A nanobody against a YdaS family protein

The target was a YdaS family helix-turn-helix protein from Burkholderiales, possibly a single domain of it. Its site spanned helices and loops, combining charged side chains with a pair of tryptophans.

Target sequence: MSTHNPSVPAIQEAIRRAGGTQSALARLLGKKQPHIYKWLHSRNPLRPENCRAIELATGVRRQDLRPDDWWVHWPELAAPAQTPTQEAEHA

Starting nanobody: QVQLQESGGGTVQPGGSLKLSCSAAPESSFIINSMGWFRQAPGQEREFVAGISWRSGSTYYADSVKGRFTISRDNAMNAVYLQMNSVKAEDTAVYYCAASVRRRGSSYPYSELYWGQGTQVTVSS

In silico complex, binder last:
């Protein structure tokens, strides 16, 4: 997979969860299929607002959609756990 | 697992400079996405300071440190550095190294966050 856009693997997982097609993900997001195509072929990581939209629609986390810099946009997600939190932990 | 070890903390006068270092020791099954620094002053929430993407070298800074702090990396040593220049009293905090990592070979690259134990920086006259 391209190393120029680190969002692509997580977008592909969102597509899988939506039903396996770009059109299915587009429908969940209230967008058209060319938006998804553009995201997959962009040289830039997915914009933060679209990361939130995908997370809400599919459960794919913002941290995985922007793995290089999510802590810049959502530093509250980096808070150290004092006890196991309500947020899911994949181990 | 990923183990992080910070060093370089200490006392520095306002306007002075200090360099923090952090080395990562990831198990072979992990790939580093990015590393960075957060800080926490007494009674305050932990806040982002600077980060660097491991693959691209792109750097990110909190507005409060732009122009004064520089983050850099040494990929061969799995190390990240924070050069702190023109320090101010408000830079006094415990500085934490952080690493965002993923498991090698996973079809879904789930990001995990690891922290160091922290190193104290004190800016005092």
């Amino acid at each position: 997979m391209s190393t120029h856009n680190p969002s692509v693997p997580a977008i592909q997982e969102a597509i899988r969860r939506a039903g396996g097609t770009q059109s299915a993900l587009a429908r969940l997001l209230g967008k058209k299929q060319p938006h998804i195509y553009k995201w997959l072929h962009s040289r830039n990581p997915l914009r933060p607002e679209n990361c939130r939209a995908i997370e809400l629609a599919t459960g794919v986390r913002r941290q995985d959609l922007r793995p290089d810099d999510w802590w810049v946009h959502w530093p509250e997600l980096a808070a150290p756990a004092q006890t196991p939190t309500q947020e899911a932990e994949h181990a | 697992q990923v183990q992080l070890q910070e060093s370089g903390g200490g006392t520095v006068q306002p306007g002075g400079s200090l360099k923090l270092s952090c080395s990562a020791a990831p198990e072979s099954s992990f790939i580093i996405n990015s590393m960075g620094w957060f800080r926490q002053a007494p009674g305050q929430e932990r806040e982002f300071v600077a980060g660097i993407s491991w693959r691209s070298g792109s750097t990110y800074y909190a507005d409060s440190v732009k122009g004064r702090f520089t983050i850099s990396r040494d990929n061969a040593m799995n190390a990240v550095y924070l050069q702190m220049n023109s320090v101010k009293a408000e830079d006094t905090a415990v500085y934490y190294c952080a690493a965002s990592v993923r498991r090698r070979g996973s079809s879904y690259p789930y990001s995990e966050l690891y922290w160091g134990q922290g190193t104290q920086v004190t800016v005092s006259s």

Numbering runs sequentially along each chain, not by an antibody scheme. The nanobody mainly met the target's Arg61 to Val72, with CDR3 also reaching Pro9, Ala10 and Glu13. Every structure and every verdict on binding came from prediction, not measurement. Each round changed the parent sequence, meaning the best nanobody so far.

Round 1 put lysine in place of Ser53 and phenylalanine in place of Ser111. The predicted result was a large setback, with no reliable binding pose. Ser53 in CDR2 had only grazed the target's Asp68, while Ser111 in CDR3 had hydrogen-bonded to its Arg61, Gln63 and Asp64. Either larger replacement may have crowded the interface.

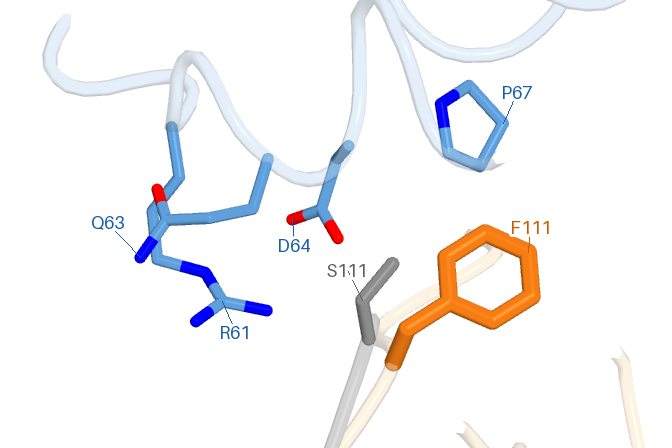
Phenylalanine in place of Ser111, with the old side chain gray, the new one orange, and target residues Arg61, Gln63, Asp64 and Pro67 blue. In every panel, a dashed line is a polar contact in that particular model; the text goes by what most predictions agree on, which may be fewer bonds.

In round 2, with threonine in place of Asn33 and aspartate in place of Ser100, the modelled interaction was greatly weakened. No dependable pose emerged. Asn33 in CDR1 had rested on the target's Pro67, and Ser100 in CDR3 had hydrogen-bonded to its Trp70 and leaned on Trp71. Burying a charge beside those rings could be costly, though the changes were not separated.

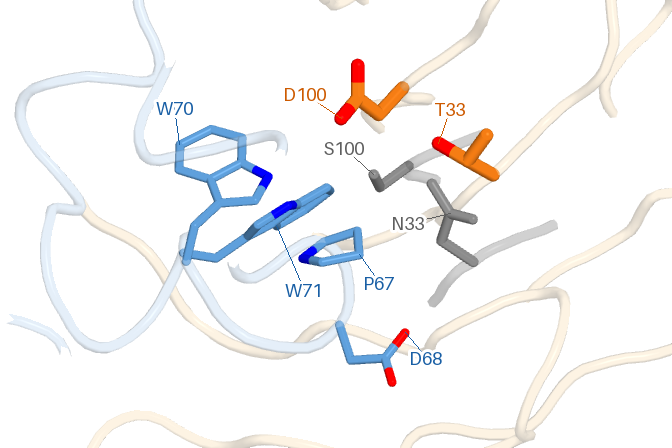
Aspartate in place of Ser100 and threonine in place of Asn33, near target Pro67, Asp68, Trp70 and Trp71.

Round 3 tried alanine in place of Ser100 alone, and recognition was predicted to deteriorate. Alanine hardly reached the target's Trp70 and Trp71, and the bond to Trp70 vanished. The nanobody's Ser111 also lost hydrogen bonds, suggesting that the Ser100 hydroxyl helped seat the wider loop.

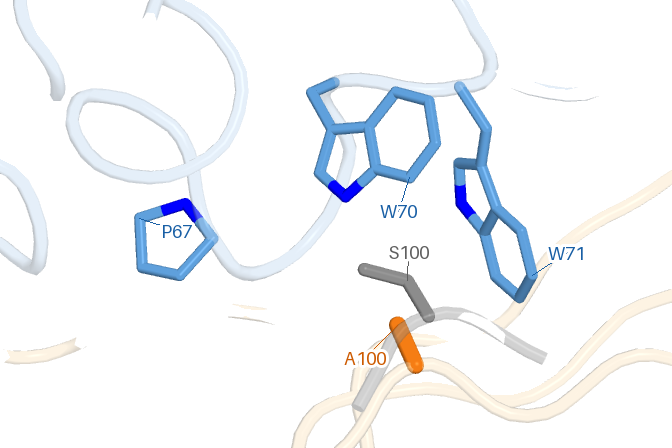
Alanine in place of Ser100, near target Pro67, Trp70 and Trp71.

Given aspartate in place of Tyr60 and phenylalanine in place of Tyr110 in round 4, expected binding was diminished. Position 60 in CDR2 traded a hydrogen bond to the target's Asp69 for a probably repulsive pairing of negative charges. Position 110 in CDR3 still lay against the target's Arg61 but no longer hydrogen-bonded to it.

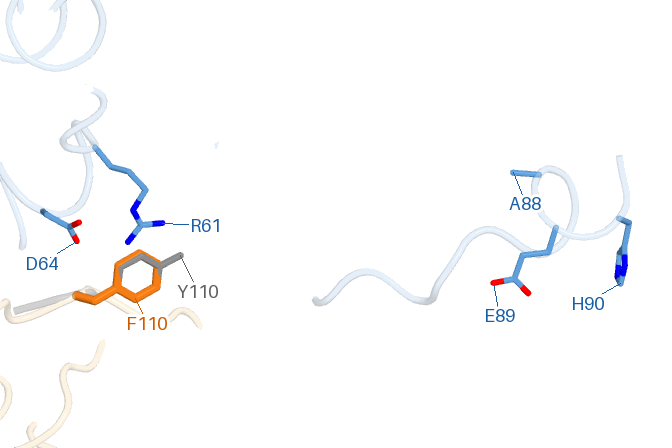
Phenylalanine in place of Tyr110, with target residues including Arg61 and Asp64.

My read on round 5, valine in place of Asn33 and tyrosine in place of Leu113, was a large predicted loss in affinity. The complex could not be modelled with confidence. Leu113 in CDR3 had fitted against the target's Trp70, Trp71 and Ala78, where a rigid ring might fit less well, but valine beside Pro67 could equally have been responsible.

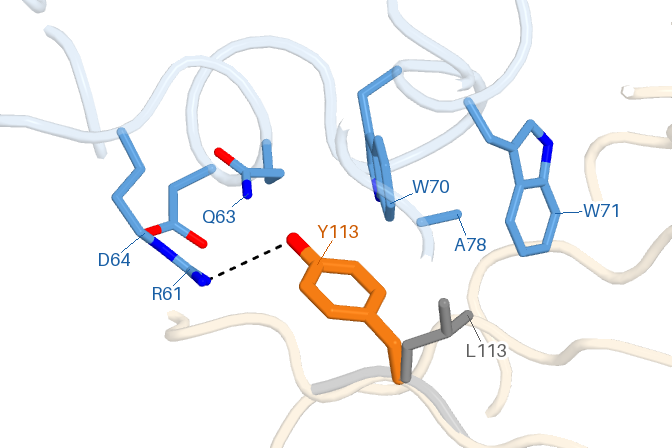
Tyrosine in place of Leu113, with target residues including Trp70, Trp71 and Ala78.

Round 6, alanine in place of Ser34 in CDR1, amounted to a predicted improvement. Alanine gave up a hydrogen bond to the backbone of the target's Asp68 but kept its contacts with Asp68 and Trp71. The nanobody's Ser53 now bonded to that backbone, and its Ser100 to the backbone of target Pro67. The smaller side chain perhaps let its neighbours settle, and this variant became the parent sequence.

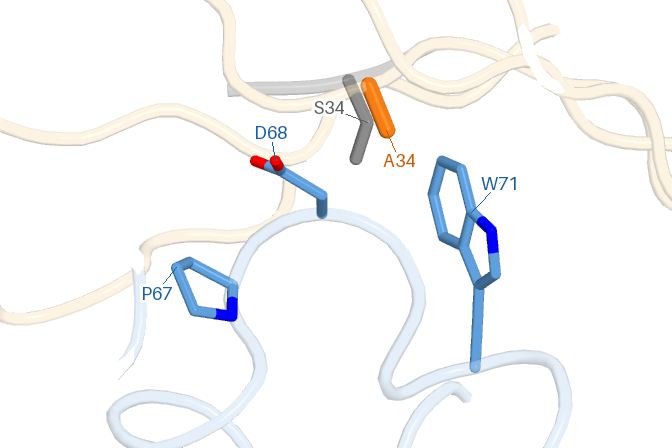
Alanine in place of Ser34, near target Pro67, Asp68 and Trp71.

In the round 7 variant, with threonine in place of Asn33 and serine in place of Gly105, the computed interaction was much weaker. Threonine actually added a hydrogen bond to the backbone of the target's Pro67, and neither residue at CDR3 position 105 made lasting contact. The contacts did not explain the loss.

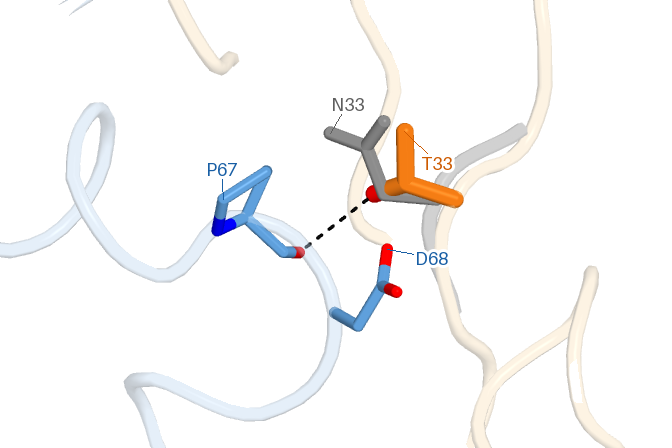
Threonine in place of Asn33, near target Pro67 and Asp68.

With isoleucine in place of Asn33 and serine in place of Ala34 in round 8, recognition was forecast to deteriorate sharply. Isoleucine only brushed the target's Pro67 and Asp68, and the restored serine touched Trp71 without recovering its old bond. The nanobody's Ser53, Tyr60 and Ser100 each lost a hydrogen bond, hinting at a disturbance beyond CDR1.

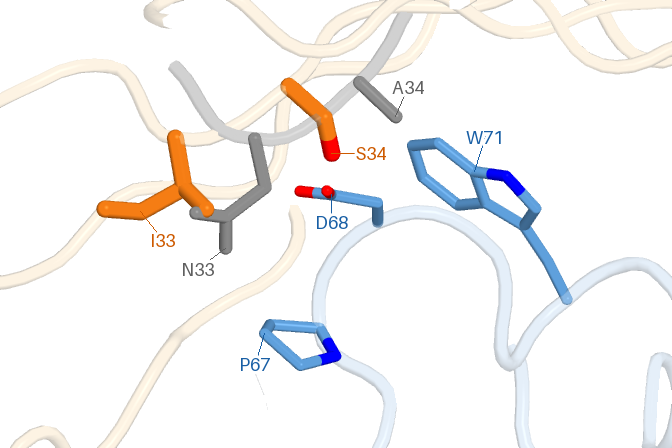
Serine in place of Ala34 and isoleucine in place of Asn33, near target Pro67, Asp68 and Trp71.

Given proline in place of Ala98 and arginine in place of Tyr110, both in CDR3, round 9 was expected to bind better. Proline kept the contact with the target's Trp71 and may have stiffened the loop's base. Arginine formed a salt bridge with the target's Asp64, although it lay near the likewise positive Arg61 and some contacts elsewhere lapsed. Neither change could claim sole credit, and both entered the parent sequence.

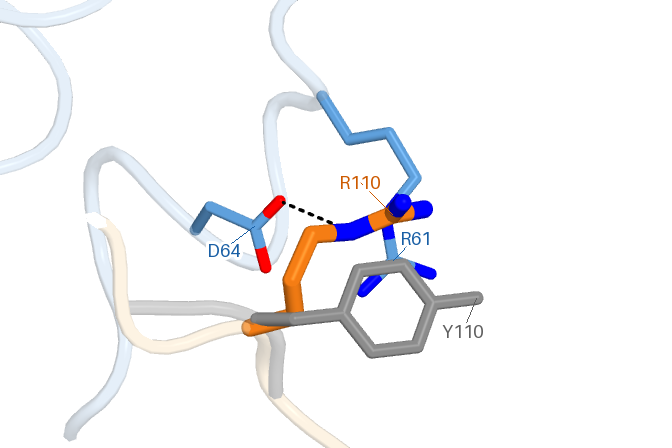
Arginine in place of Tyr110, near target Arg61 and Asp64.

I read round 10, aspartate in place of Asn33 and alanine in place of Ser100, as a probable loss in predicted affinity. Aspartate stayed on the target's Pro67 but brought negative charge near Asp68. Alanine again forfeited the bond to the target's Trp70, and the nanobody's Ser111 picked it up, apparently without making good the loss.

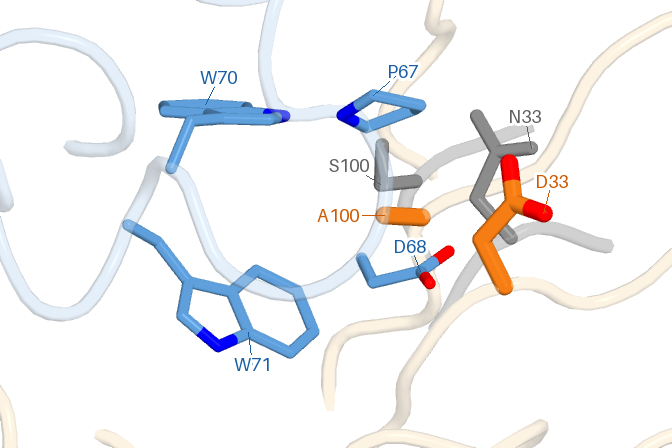
Alanine in place of Ser100 and aspartate in place of Asn33, near target Pro67, Asp68, Trp70 and Trp71.

In round 11, serine in place of Gly36 in CDR1 was a large predicted setback. Glycine had scarcely touched the target's Trp71, whereas serine pressed against it, and the nanobody's Ser53 shifted its bond from the backbone of target Asp68 to the side chain. Trp71 may have needed the room that glycine left.

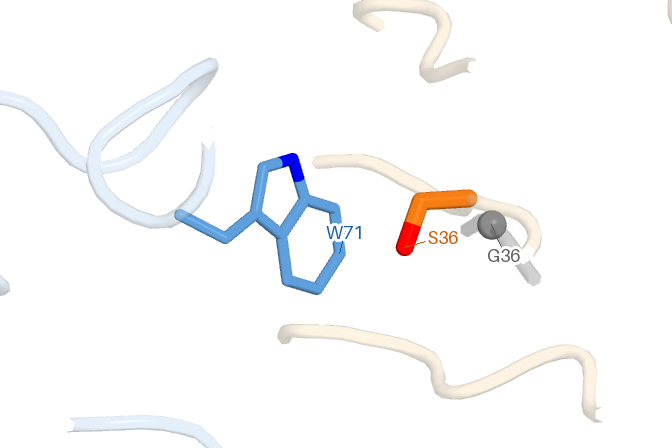
Serine in place of Gly36, near target Trp71.

In round 12, with phenylalanine in place of Tyr60 and methionine in place of Pro109, the modelled interaction was weakened. Phenylalanine covered the target's Asp69 and Val72 just as tyrosine had, and CDR3 position 109 remained marginal. The nanobody's Ser111 lost hold of target Gln63 while gaining a bond to Asp64, so removing proline may have reshaped the loop.

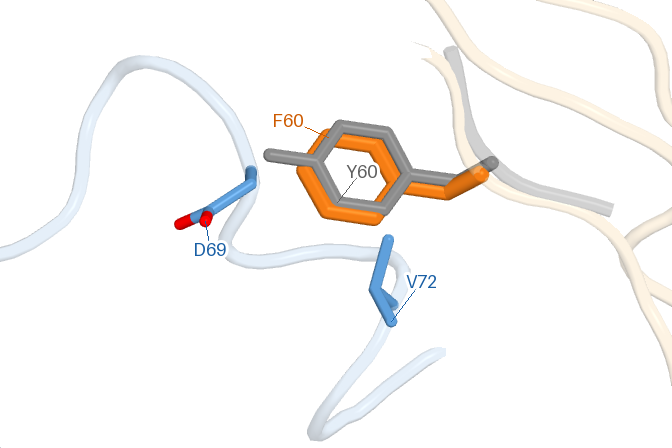
Phenylalanine in place of Tyr60, near target Asp69 and Val72.

With tyrosine in place of Ser53 and valine in place of Pro98 in round 13, recognition was predicted to deteriorate badly. No trustworthy pose remained. Ser53 had bonded to the backbone of the target's Asp68, a close approach that a bulky ring might not allow, and Pro98 had rested on its Trp71.

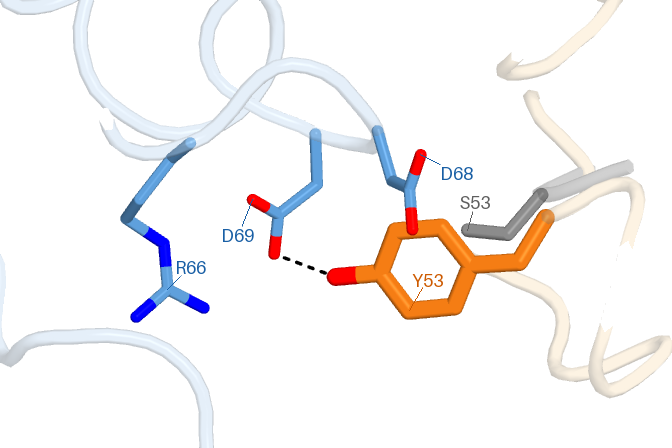
Tyrosine in place of Ser53, near target Arg66, Asp68 and Asp69.

Given phenylalanine in place of both Tyr60 and Leu113 in round 14, expected binding was reduced. Both rings kept their predecessors' target partners, so direct contacts explained little. Elsewhere, the nanobody's Ser53 lost its bond to target Asp68, while its Ser100 regained one to Pro67.

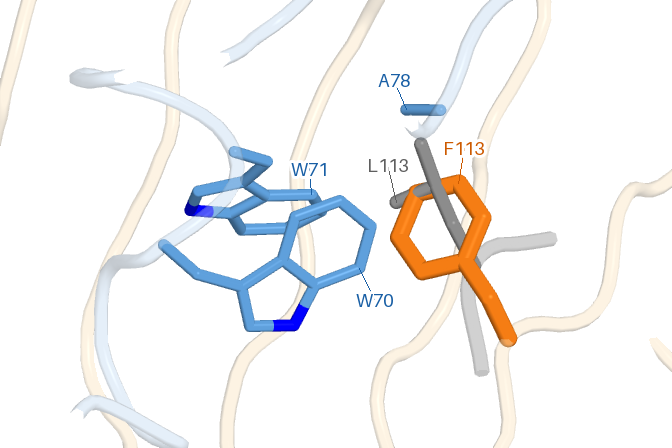
Phenylalanine in place of Leu113, near target Trp70, Trp71 and Ala78.

My read on round 15, serine in place of Gly51 and valine in place of Ser111, was a likely gain in predicted affinity. In CDR2, Ser51 hydrogen-bonded to the target's Trp71, which glycine had hardly reached. Val111 gave up a bond to the target's Gln63 but kept its backbone bonds to Arg61 and Asp64, and nestled against Gln63, Pro67 and Trp70. A compact nonpolar group plausibly suited that spot. The pair, untested separately, joined the parent sequence.

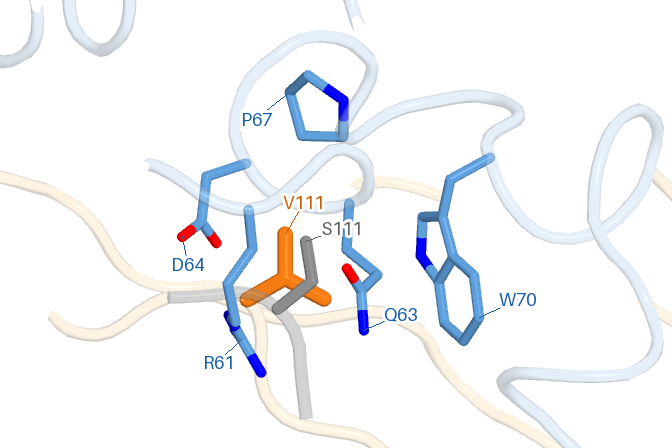
Valine in place of Ser111, near target Arg61, Gln63, Asp64, Pro67 and Trp70.

Round 16, isoleucine in place of both Ser53 and Pro98, came out as a large predicted setback. Ile53 touched the target's Asp68 but had no hydroxyl to bond with its backbone. Ile98 still met the target's Trp71, yet the nanobody's Ser100 lost its bond to Trp70, perhaps because the loop had shifted.

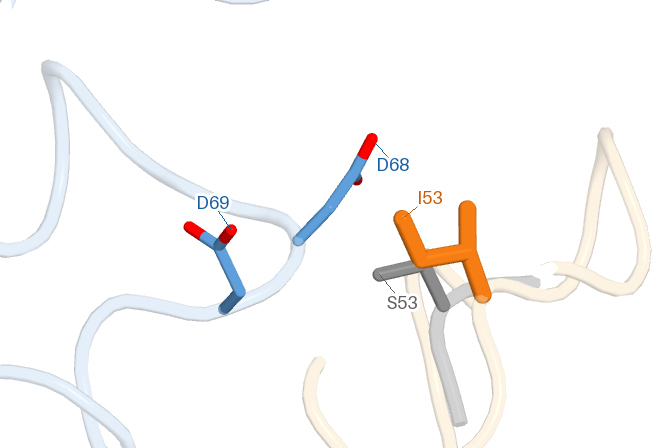
Isoleucine in place of Ser53, near target Asp68 and Asp69.

The best design was therefore that of round 15, carrying Ala34, Ser51, Pro98, Arg110 and Val111. It was predicted to bind far better than the start, with a confidently modelled interface, although the Arg110 salt bridge was no longer present.

Final nanobody: QVQLQESGGGTVQPGGSLKLSCSAAPESSFIINAMGWFRQAPGQEREFVASISWRSGSTYYADSVKGRFTISRDNAMNAVYLQMNSVKAEDTAVYYCPASVRRRGSSYPRVELYWGQGTQVTVSS

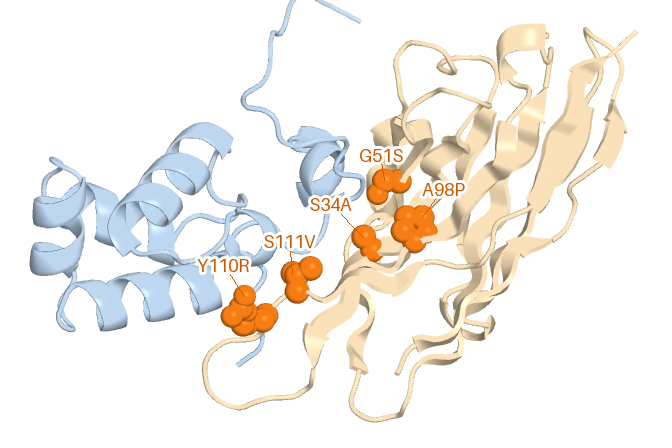
The whole final complex, with the target pale blue, the nanobody pale orange, and side chains that differ from the start as orange spheres.

The predictions favored a close fit around the target's Trp70 and Trp71, supplied by the nanobody's small Ala34, hydrogen-bonding Ser51 and Ser100, and nonpolar Phe38, Pro98, Val111 and Leu113, with Gly36 leaving space. Along the target's Pro67 to Asp69, they favored the nanobody's Asn33 for contact and the hydroxyls of Ser53 and Tyr60 for hydrogen bonds. Its Tyr108, never varied, spanned the target's Ala10, Glu13, Val60 and Asp64, while Arg110 lay against target Arg61.

The clearest things to avoid were removing the nanobody's Ser100 hydroxyl, restoring serine at 34 and adding a side chain at 36. On evidence from paired changes only, the predictions also disfavored replacing its Asn33 or Tyr60, bulk at 53, rings at 111 or 113, and negative charge near the target's Asp68 and Asp69.